Student: The target is the Mu-like prophage protein Com from Bacillales. Its strands and loops mix charged side chains with greasy ones, so how does a nanobody cover the hydrocarbon without burying polar groups that have no partner?

The target sequence is: MIKEANITRVKCPACGYRLFDKGDQACGPVQMKCGRCKQVWEVELATDKFKQVSGKTKARRKGDSASP

The starting nanobody is: EVQLVESGGGVVQPGGSLRLSCAASGFIDEDDTEHWVRQAPGKGPEWVSSIMYSKDIRLYADSVKGRFTISRDNSKNTLYLQMNSLRPEDTALYYCARTGDYGDYDDDYYVYFDYSSQGTLVTVSS

Predicted structure:
Amino acid sequence: MIKEANITRVKCPACGYRLFDKGDQACGPVQMKCGRCKQVWEVELATDKFKQVSGKTKARRKGDSASP
Amino acid sequence: EVQLVESGGGVVQPGGSLRLSCAASGFIDEDDTEHWVRQAPGKGPEWVSSIMYSKDIRLYADSVKGRFTISRDNSKNTLYLQMNSLRPEDTALYYCARTGDYGDYDDDYYVYFDYSSQGTLVTVSS
């Protein structure tokens, strides 16, 4: 029976909300949206470096942010 | 309470394929991360792959990337690991496990599994 492995929690660098849990040998970039603050991140899992994706063009694209 | 029931292990030749299944009985939180972990004889547990269903995130250890595919069928509450191009070093007991929400009070160097299966043996041998 397995109780644990080298699994760590990745949290949103802006608000601390849980993004996902990963193994320590995970690699490659992953993009995801934070469920709390809605910012989109790209994280390089091998280095734990974050790059904010959603704020690169401006706070949001006006009229283009899924306006109903 | 959740019980995890594995199936699909066995003996295959190098280069072969197997698909492991892990059926959960009971409630699975949509924010939980599900994992495949393996343990070869005489070694500690090794993380293999994870899926966070609600975010469509699939992660793989470098040693299995491109060969293994994690997936989930929510209507059957079942986690899968498709293993292709198997090699002798993939021989291990394979476990499915889940990590849940622990809140922010853990120091969280490592997280613990809420539930884990008993394991299924995969043997890759010529």

Tutor: We can judge that swap by swap, comparing each variant with the parent sequence, meaning the best design so far. All structures and outcomes here are computed predictions, with no experimental confirmation. Numbering runs sequentially along each chain, not by an antibody scheme. Residues belong to the binder unless I assign them to the target.

Student: Could Lys55Arg with Gly100Ser weaken the interaction?

Tutor: Unlikely; predicted binding stays similar, so the parent sequence stands. Arginine keeps the positive charge in CDR2, the second binding loop, and serine adds a hydroxyl in CDR3. Neither design docks reliably enough to assign contacts.

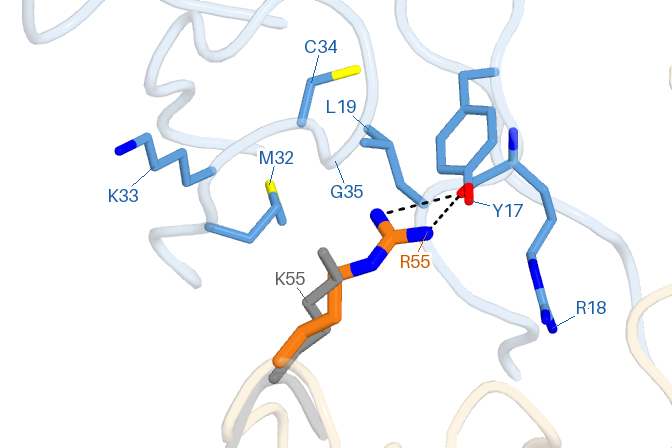
Lys55Arg is shown with target Met32 and Lys33, with the old side chain gray, the new one orange and target residues blue. These views use one predicted model apiece and draw its polar contacts as dashes; the text follows the consensus of the predictions, so the two can differ.

Student: Is Asp31Leu with Asp32Ile a favourable change?

Tutor: It is predicted to be neutral and is not kept. Two acids in CDR1 become hydrophobic, but the nanobody's placement remains uncertain.

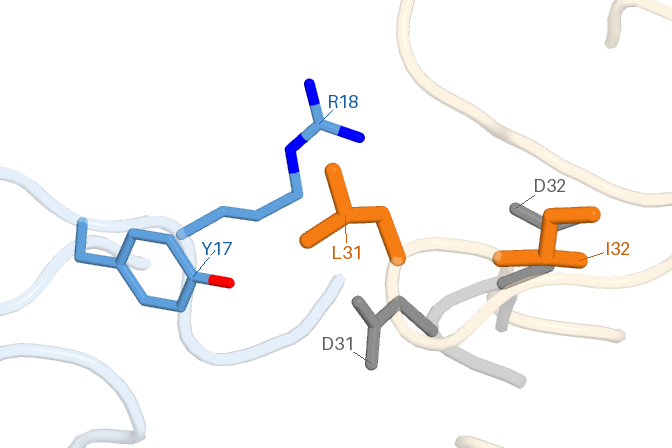
Asp31Leu and Asp32Ile are shown with target Tyr17 and Arg18.

Student: What is the verdict on Lys55Val?

Tutor: Neutral in the prediction, so lysine stays. Where the parent sequence has no dependable contacts, valine rests against target Met32. That is a reasonable hydrophobic pairing, but it brings no clear gain.

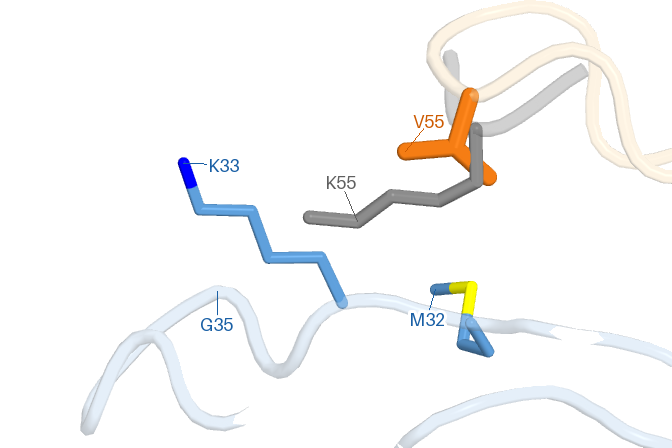
Lys55Val is shown with target Met32, Lys33 and Gly35.

Student: Is the variant with Tyr53Pro, Lys55Arg and Tyr105Asp a poorer binder than the parent sequence?

Tutor: No, it is modelled as equivalent and is set aside. Position 55, unplaced in the parent sequence, again lies against target Met32. Pro53 in CDR2 and Asp105 in CDR3 find no lasting partner.

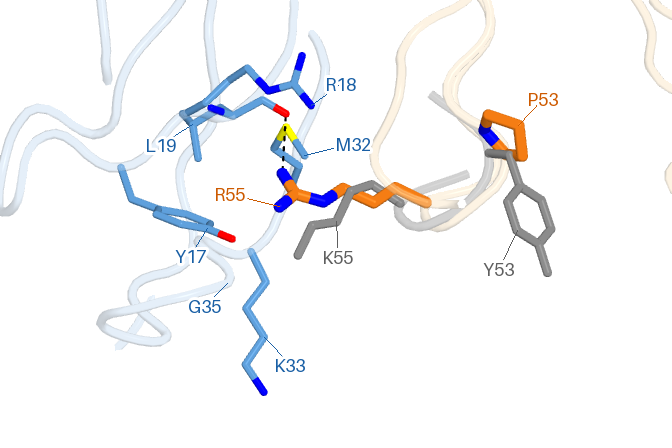
Lys55Arg and Tyr53Pro are shown with target Tyr17, Arg18 and Met32.

Student: Could Asp108Glu weaken the interaction?

Tutor: Unlikely; binding is expected to stay similar, and aspartate remains. Lengthening this CDR3 acid by one carbon leaves the docking just as unresolved.

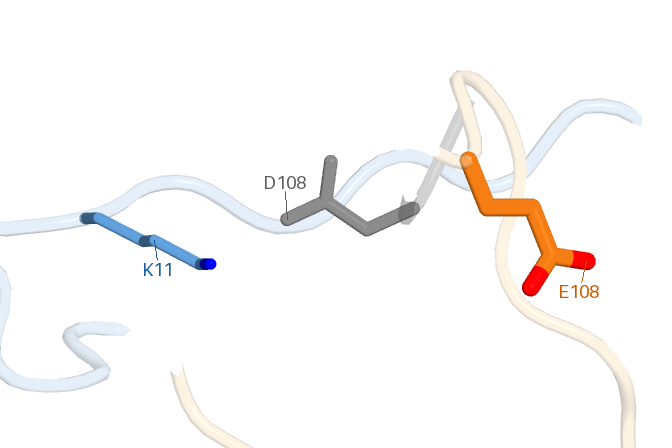
Asp108Glu is shown with target Lys11.

Student: Does Leu59Asn with Tyr112Thr favour binding?

Tutor: The prediction is neither favourable nor harmful, and neither swap is kept. An amide replaces hydrocarbon just after CDR2, and CDR3 loses a ring. With neither design settled on the target, this says little about what those positions need in a formed interface.

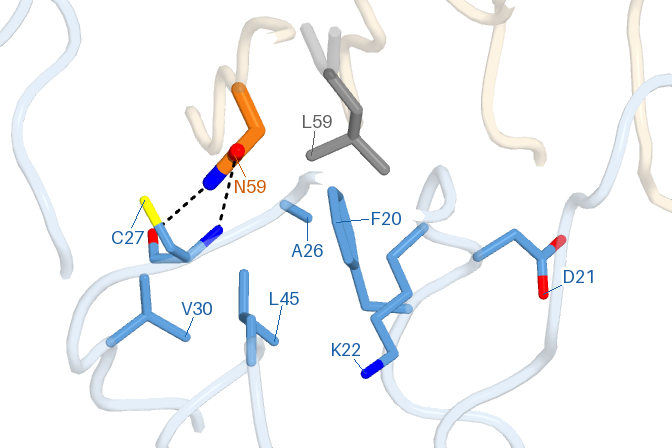
Leu59Asn is shown with target Phe20, Lys22 and Val30.

Student: And the verdict on Thr33Gln?

Tutor: Beneficial, with a large predicted gain, and this becomes the parent sequence. The previously unplaced nanobody now has a defined position. Gln33, at the end of CDR1, lies against target Phe20 and Asp21 and hydrogen bonds to the latter's backbone. As the only swap, it earns the credit. Its longer side chain plausibly lets it cover that strand while satisfying a polar group.

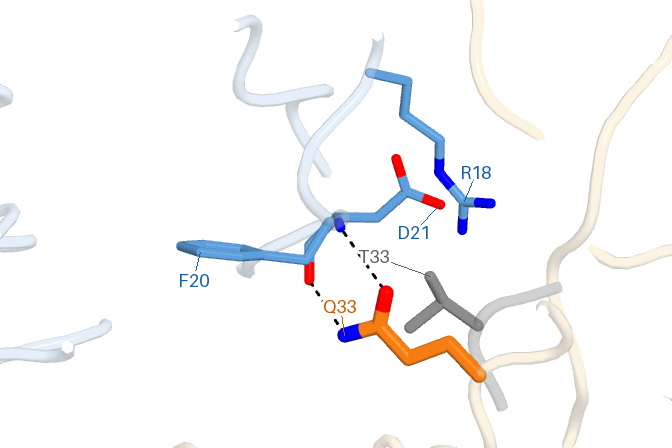
Thr33Gln is shown with target Arg18, Phe20 and Asp21.

Student: Do Gly103Asp, Tyr110Arg and Val111Leu in CDR3 make a poorer binder?

Tutor: No, an equivalent one by prediction, so the parent sequence is unchanged. Position 103 has no stable contact either way, and position 110 only grazes target Glu4. Leu111 keeps valine's contacts with target Ile7, Thr8 and Arg9 and also reaches target Asp21. His35 and Tyr102 gain contacts too, without a clear benefit.

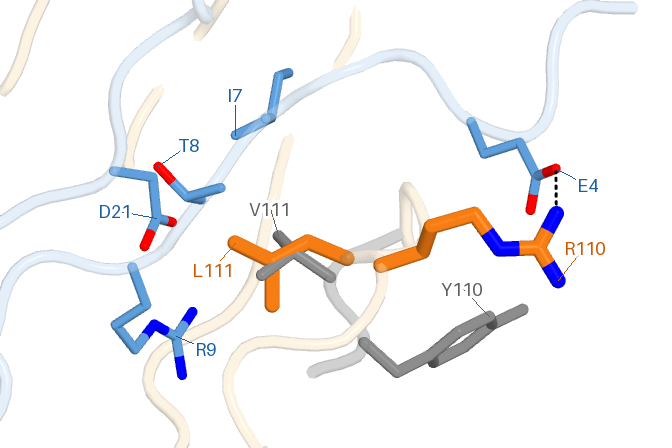
Val111Leu and Tyr110Arg are shown with target Glu4, Ile7, Arg9 and Asp21.

Student: Could Gln33Thr with Met52Leu weaken the interaction?

Tutor: Yes, predicted binding weakens, and the variant is dropped. Threonine keeps the hydrogen bond to the backbone of target Asp21 but loses target Phe20, which position 52 touches as either residue. Tyr60 and Asp62 also lose backbone bonds to target Cys27 and Gln25, although Asp32 gains a salt bridge with target Arg18. The shorter side chain at 33 is the likelier cause, but it is not isolated here.

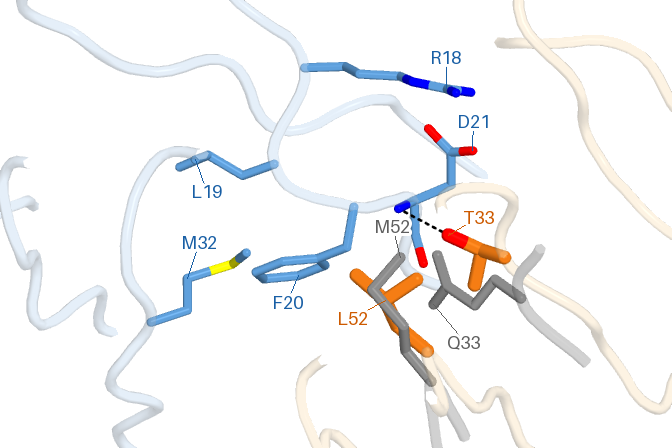
Gln33Thr and Met52Leu are shown with target Arg18, Phe20 and Asp21.

Student: Is Gln33Thr with Lys55Arg and Tyr102Gly favourable?

Tutor: No, it is predicted to be unfavourable, so Gln33 stays. Thr33 again misses target Phe20, and Gly102 gives up tyrosine's contact with target Arg9. Arg55 keeps target Met32 and adds a hydrogen bond to the backbone of target Lys33, apparently too little to compensate. This fits a preference for glutamine at 33, though the lost ring may also matter.

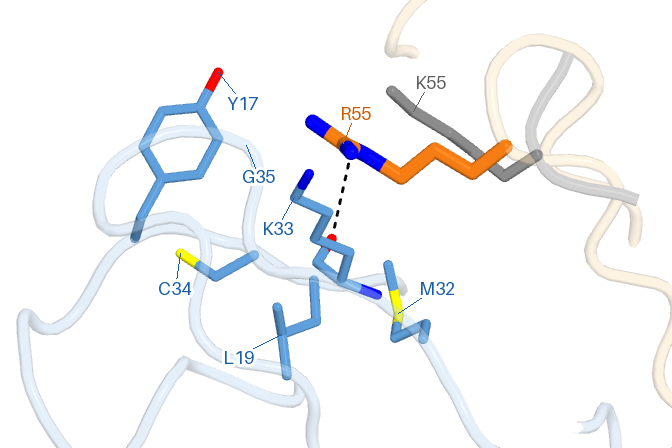
Lys55Arg is shown with target Leu19, Met32 and Lys33.

Student: What is the verdict on Gly100Ser, Asp101Gly and Tyr110Arg?

Tutor: Beneficial in the prediction, and all three enter the parent sequence. Positions 100 and 101 go from brushing target Arg18 to hydrogen bonding with target Arg9 through their backbones. Position 110 shifts its faint contact from target Glu4 to target Asn6, Ile7 and Thr8. Meanwhile His35 meets target Ile7, Tyr105 bonds to target Lys11, and Tyr102 leaves target Arg9. Moving the flexible glycine may let CDR3 present its backbone better, but no single swap can claim the gain.

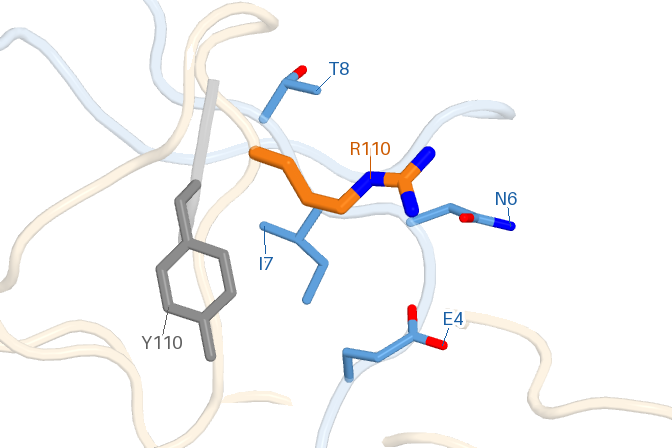
Tyr110Arg is shown with target Glu4, Asn6, Ile7 and Thr8.

Student: Is the Leu59Tyr and Phe113Pro variant a poorer binder?

Tutor: Yes, it is predicted to be far poorer and is discarded. Phe113, late in CDR3, nestles against target residues Ile2 through Ala5 and Ile7, and pairs its backbone with that of target Lys3. Proline, lacking both the aromatic ring and a backbone NH, holds none of this. Pro45 and Ser116 also lose contacts with target Ile2. At 59, tyrosine keeps target Lys22 but trades target Phe20 for target Leu45 and a bond to the backbone of target Asp21. Losing Phe113 probably dominates, though both swaps could contribute.

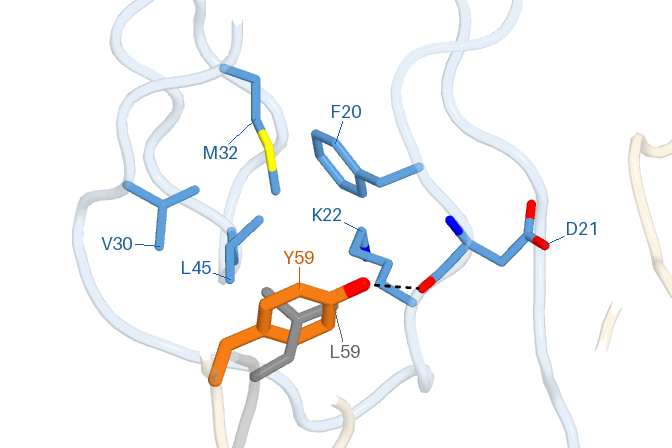
Leu59Tyr is shown with target Phe20, Asp21, Lys22 and Leu45.

Student: Could Tyr105Gln weaken the interaction?

Tutor: Unlikely; modelled binding is about the same, and tyrosine is retained. Tyr105 leans on target Arg9 and Lys11 and hydrogen bonds to the lysine, whereas glutamine hardly reaches either. Those contacts seem dispensable, perhaps because water serves these charged groups equally well.

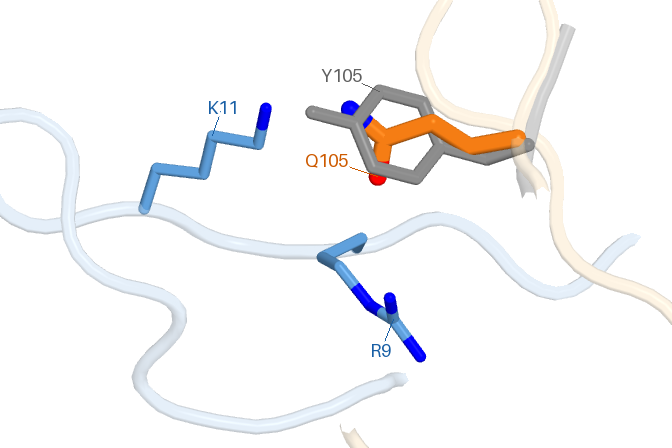
Tyr105Gln is shown with target Arg9 and Lys11.

Student: Is Lys55Arg with Ile57Leu a favourable change?

Tutor: Yes, it is predicted to be favourable, and both are carried forward. Position 55 stays against target Met32, while position 57 moves from that methionine to target Phe20 and Val30. Arg110 also gains a hydrogen bond to target Asn6. Leucine branches farther from the backbone than isoleucine, which may suit this hydrophobic patch spanning two strands. Earlier variants with Lys55Arg show no gain, which points toward Leu57 without proving it.

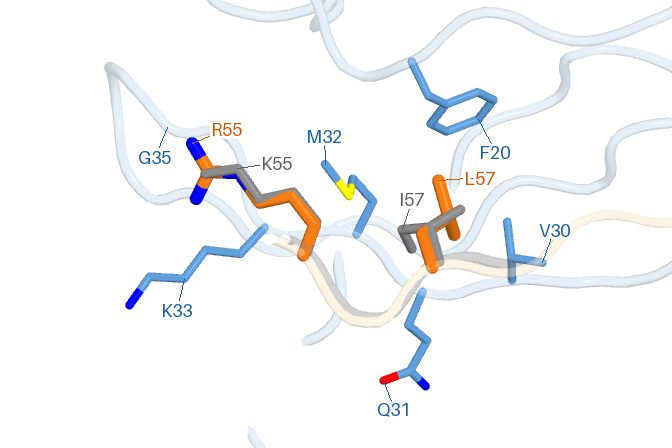
Ile57Leu and Lys55Arg are shown with target Phe20, Val30 and Met32.

Student: Your verdict on Glu34Met, Arg58Ile and Val111Leu?

Tutor: Detrimental by prediction, so none is kept. Position 34, just after CDR1, has no regular contact either way, and position 58 loses only a light touch on target Val30. Leu111 still lies along the target strand but loses valine's backbone bond with target Ile7, while Gly101 and Tyr109 lose theirs to target Arg9. The bulkier leucine might disturb that pairing. However, it also appears in an earlier neutral variant, so either its effect depends on context or the other swaps are responsible.

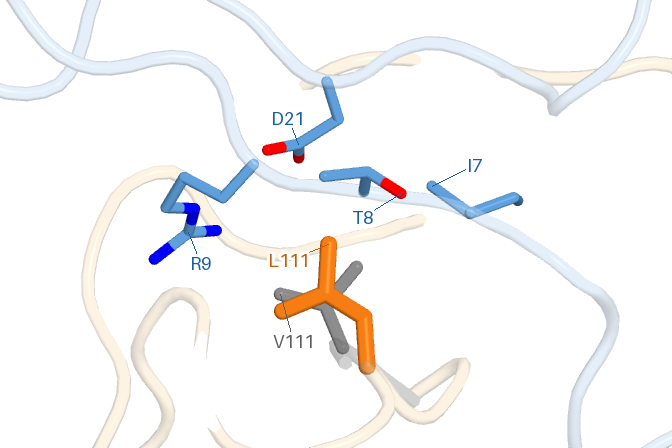
Val111Leu is shown with target Ile7, Thr8, Arg9 and Asp21.

Student: Is the Asp107Tyr variant a poorer binder?

Tutor: No, it is computed to be equivalent, and the parent sequence stands. Neither the acid nor the ring engages the target from this CDR3 position. A new contact between Ala61 and target Gln25 makes no evident difference.

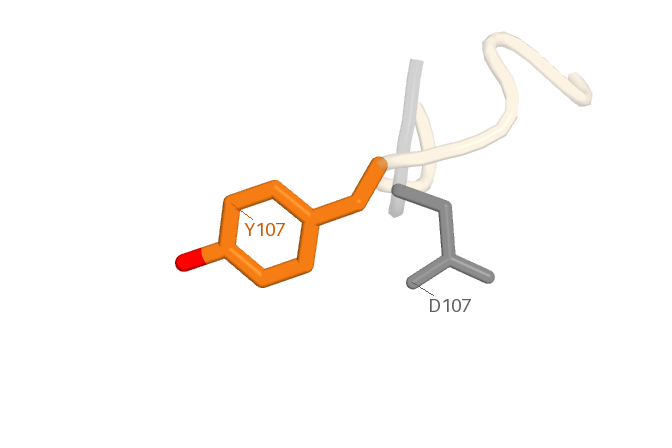
Asp107Tyr is shown with no target residue near enough to draw.

Student: Could Asp31Glu with His35Ile weaken the interaction?

Tutor: Yes, the predicted loss is large, and the variant is rejected. The direct contacts do not explain it: position 31 keeps its backbone bond to target Arg18, and position 35, in the strand after CDR1, still touches target Ile7. Elsewhere, Gln33, Gly101 and Arg110 lose hydrogen bonds to target Arg18, Arg9 and Asn6 respectively, although Gln33 gains one to target Asp21 and, with Met52, picks up target Phe20. The swaps may unsettle the surrounding polar network, but their effects cannot be separated.

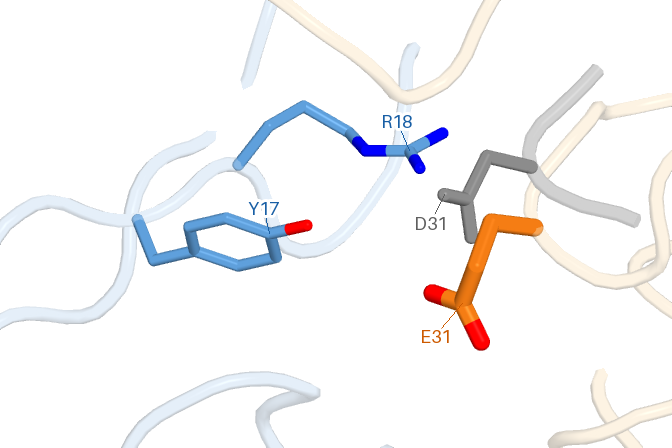
Asp31Glu is shown with target Tyr17 and Arg18.

Student: Which design comes out best overall?

Tutor: The one carrying Thr33Gln, Lys55Arg, Ile57Leu, Gly100Ser, Asp101Gly and Tyr110Arg. It is predicted to bind far better than the start, with moderate confidence in its interface.

Its sequence is: EVQLVESGGGVVQPGGSLRLSCAASGFIDEDDQEHWVRQAPGKGPEWVSSIMYSRDLRLYADSVKGRFTISRDNSKNTLYLQMNSLRPEDTALYYCARTSGYGDYDDDYRVYFDYSSQGTLVTVSS

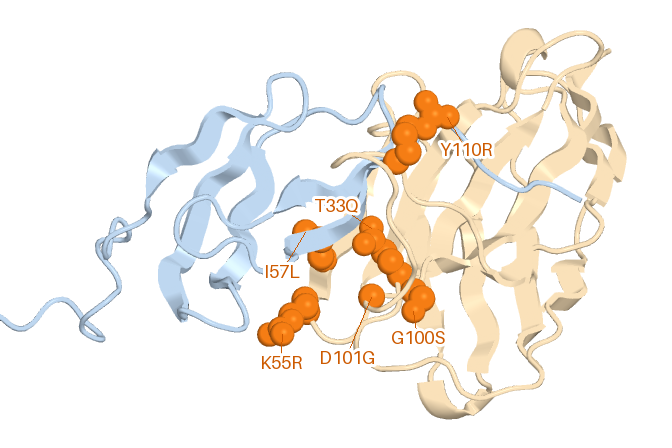
The final complex shows the target in pale blue and the binder in pale orange, with side chains that differ from the start as orange spheres.

Student: So what does this target want from a binder?

Tutor: The predictions most clearly favour glutamine at 33, a long, neutral polar side chain that finally hydrogen bonds to target Arg18 and the backbone of target Asp21. They favour hydrophobic cover for target Phe20 and Val30, supplied by Leu57 and Leu59, and the aromatic Phe113 against the target's N-terminal stretch. They also favour a CDR3 that offers its backbone, with small Ser100 and Gly101 bonding to target Arg9, and Tyr109 and Val111 pairing with that same strand. Positions 55, 105 and 107 look more tolerant.

The changes to avoid, each seen only alongside other swaps, are returning to threonine at 33, combining Tyr59 with Pro113, combining Glu31 with Ile35, and combining Met34, Ile58 and Leu111. Extra contacts alone do not ensure a gain: the favoured design covers the greasy patches while keeping the neighbouring backbone hydrogen bonds intact.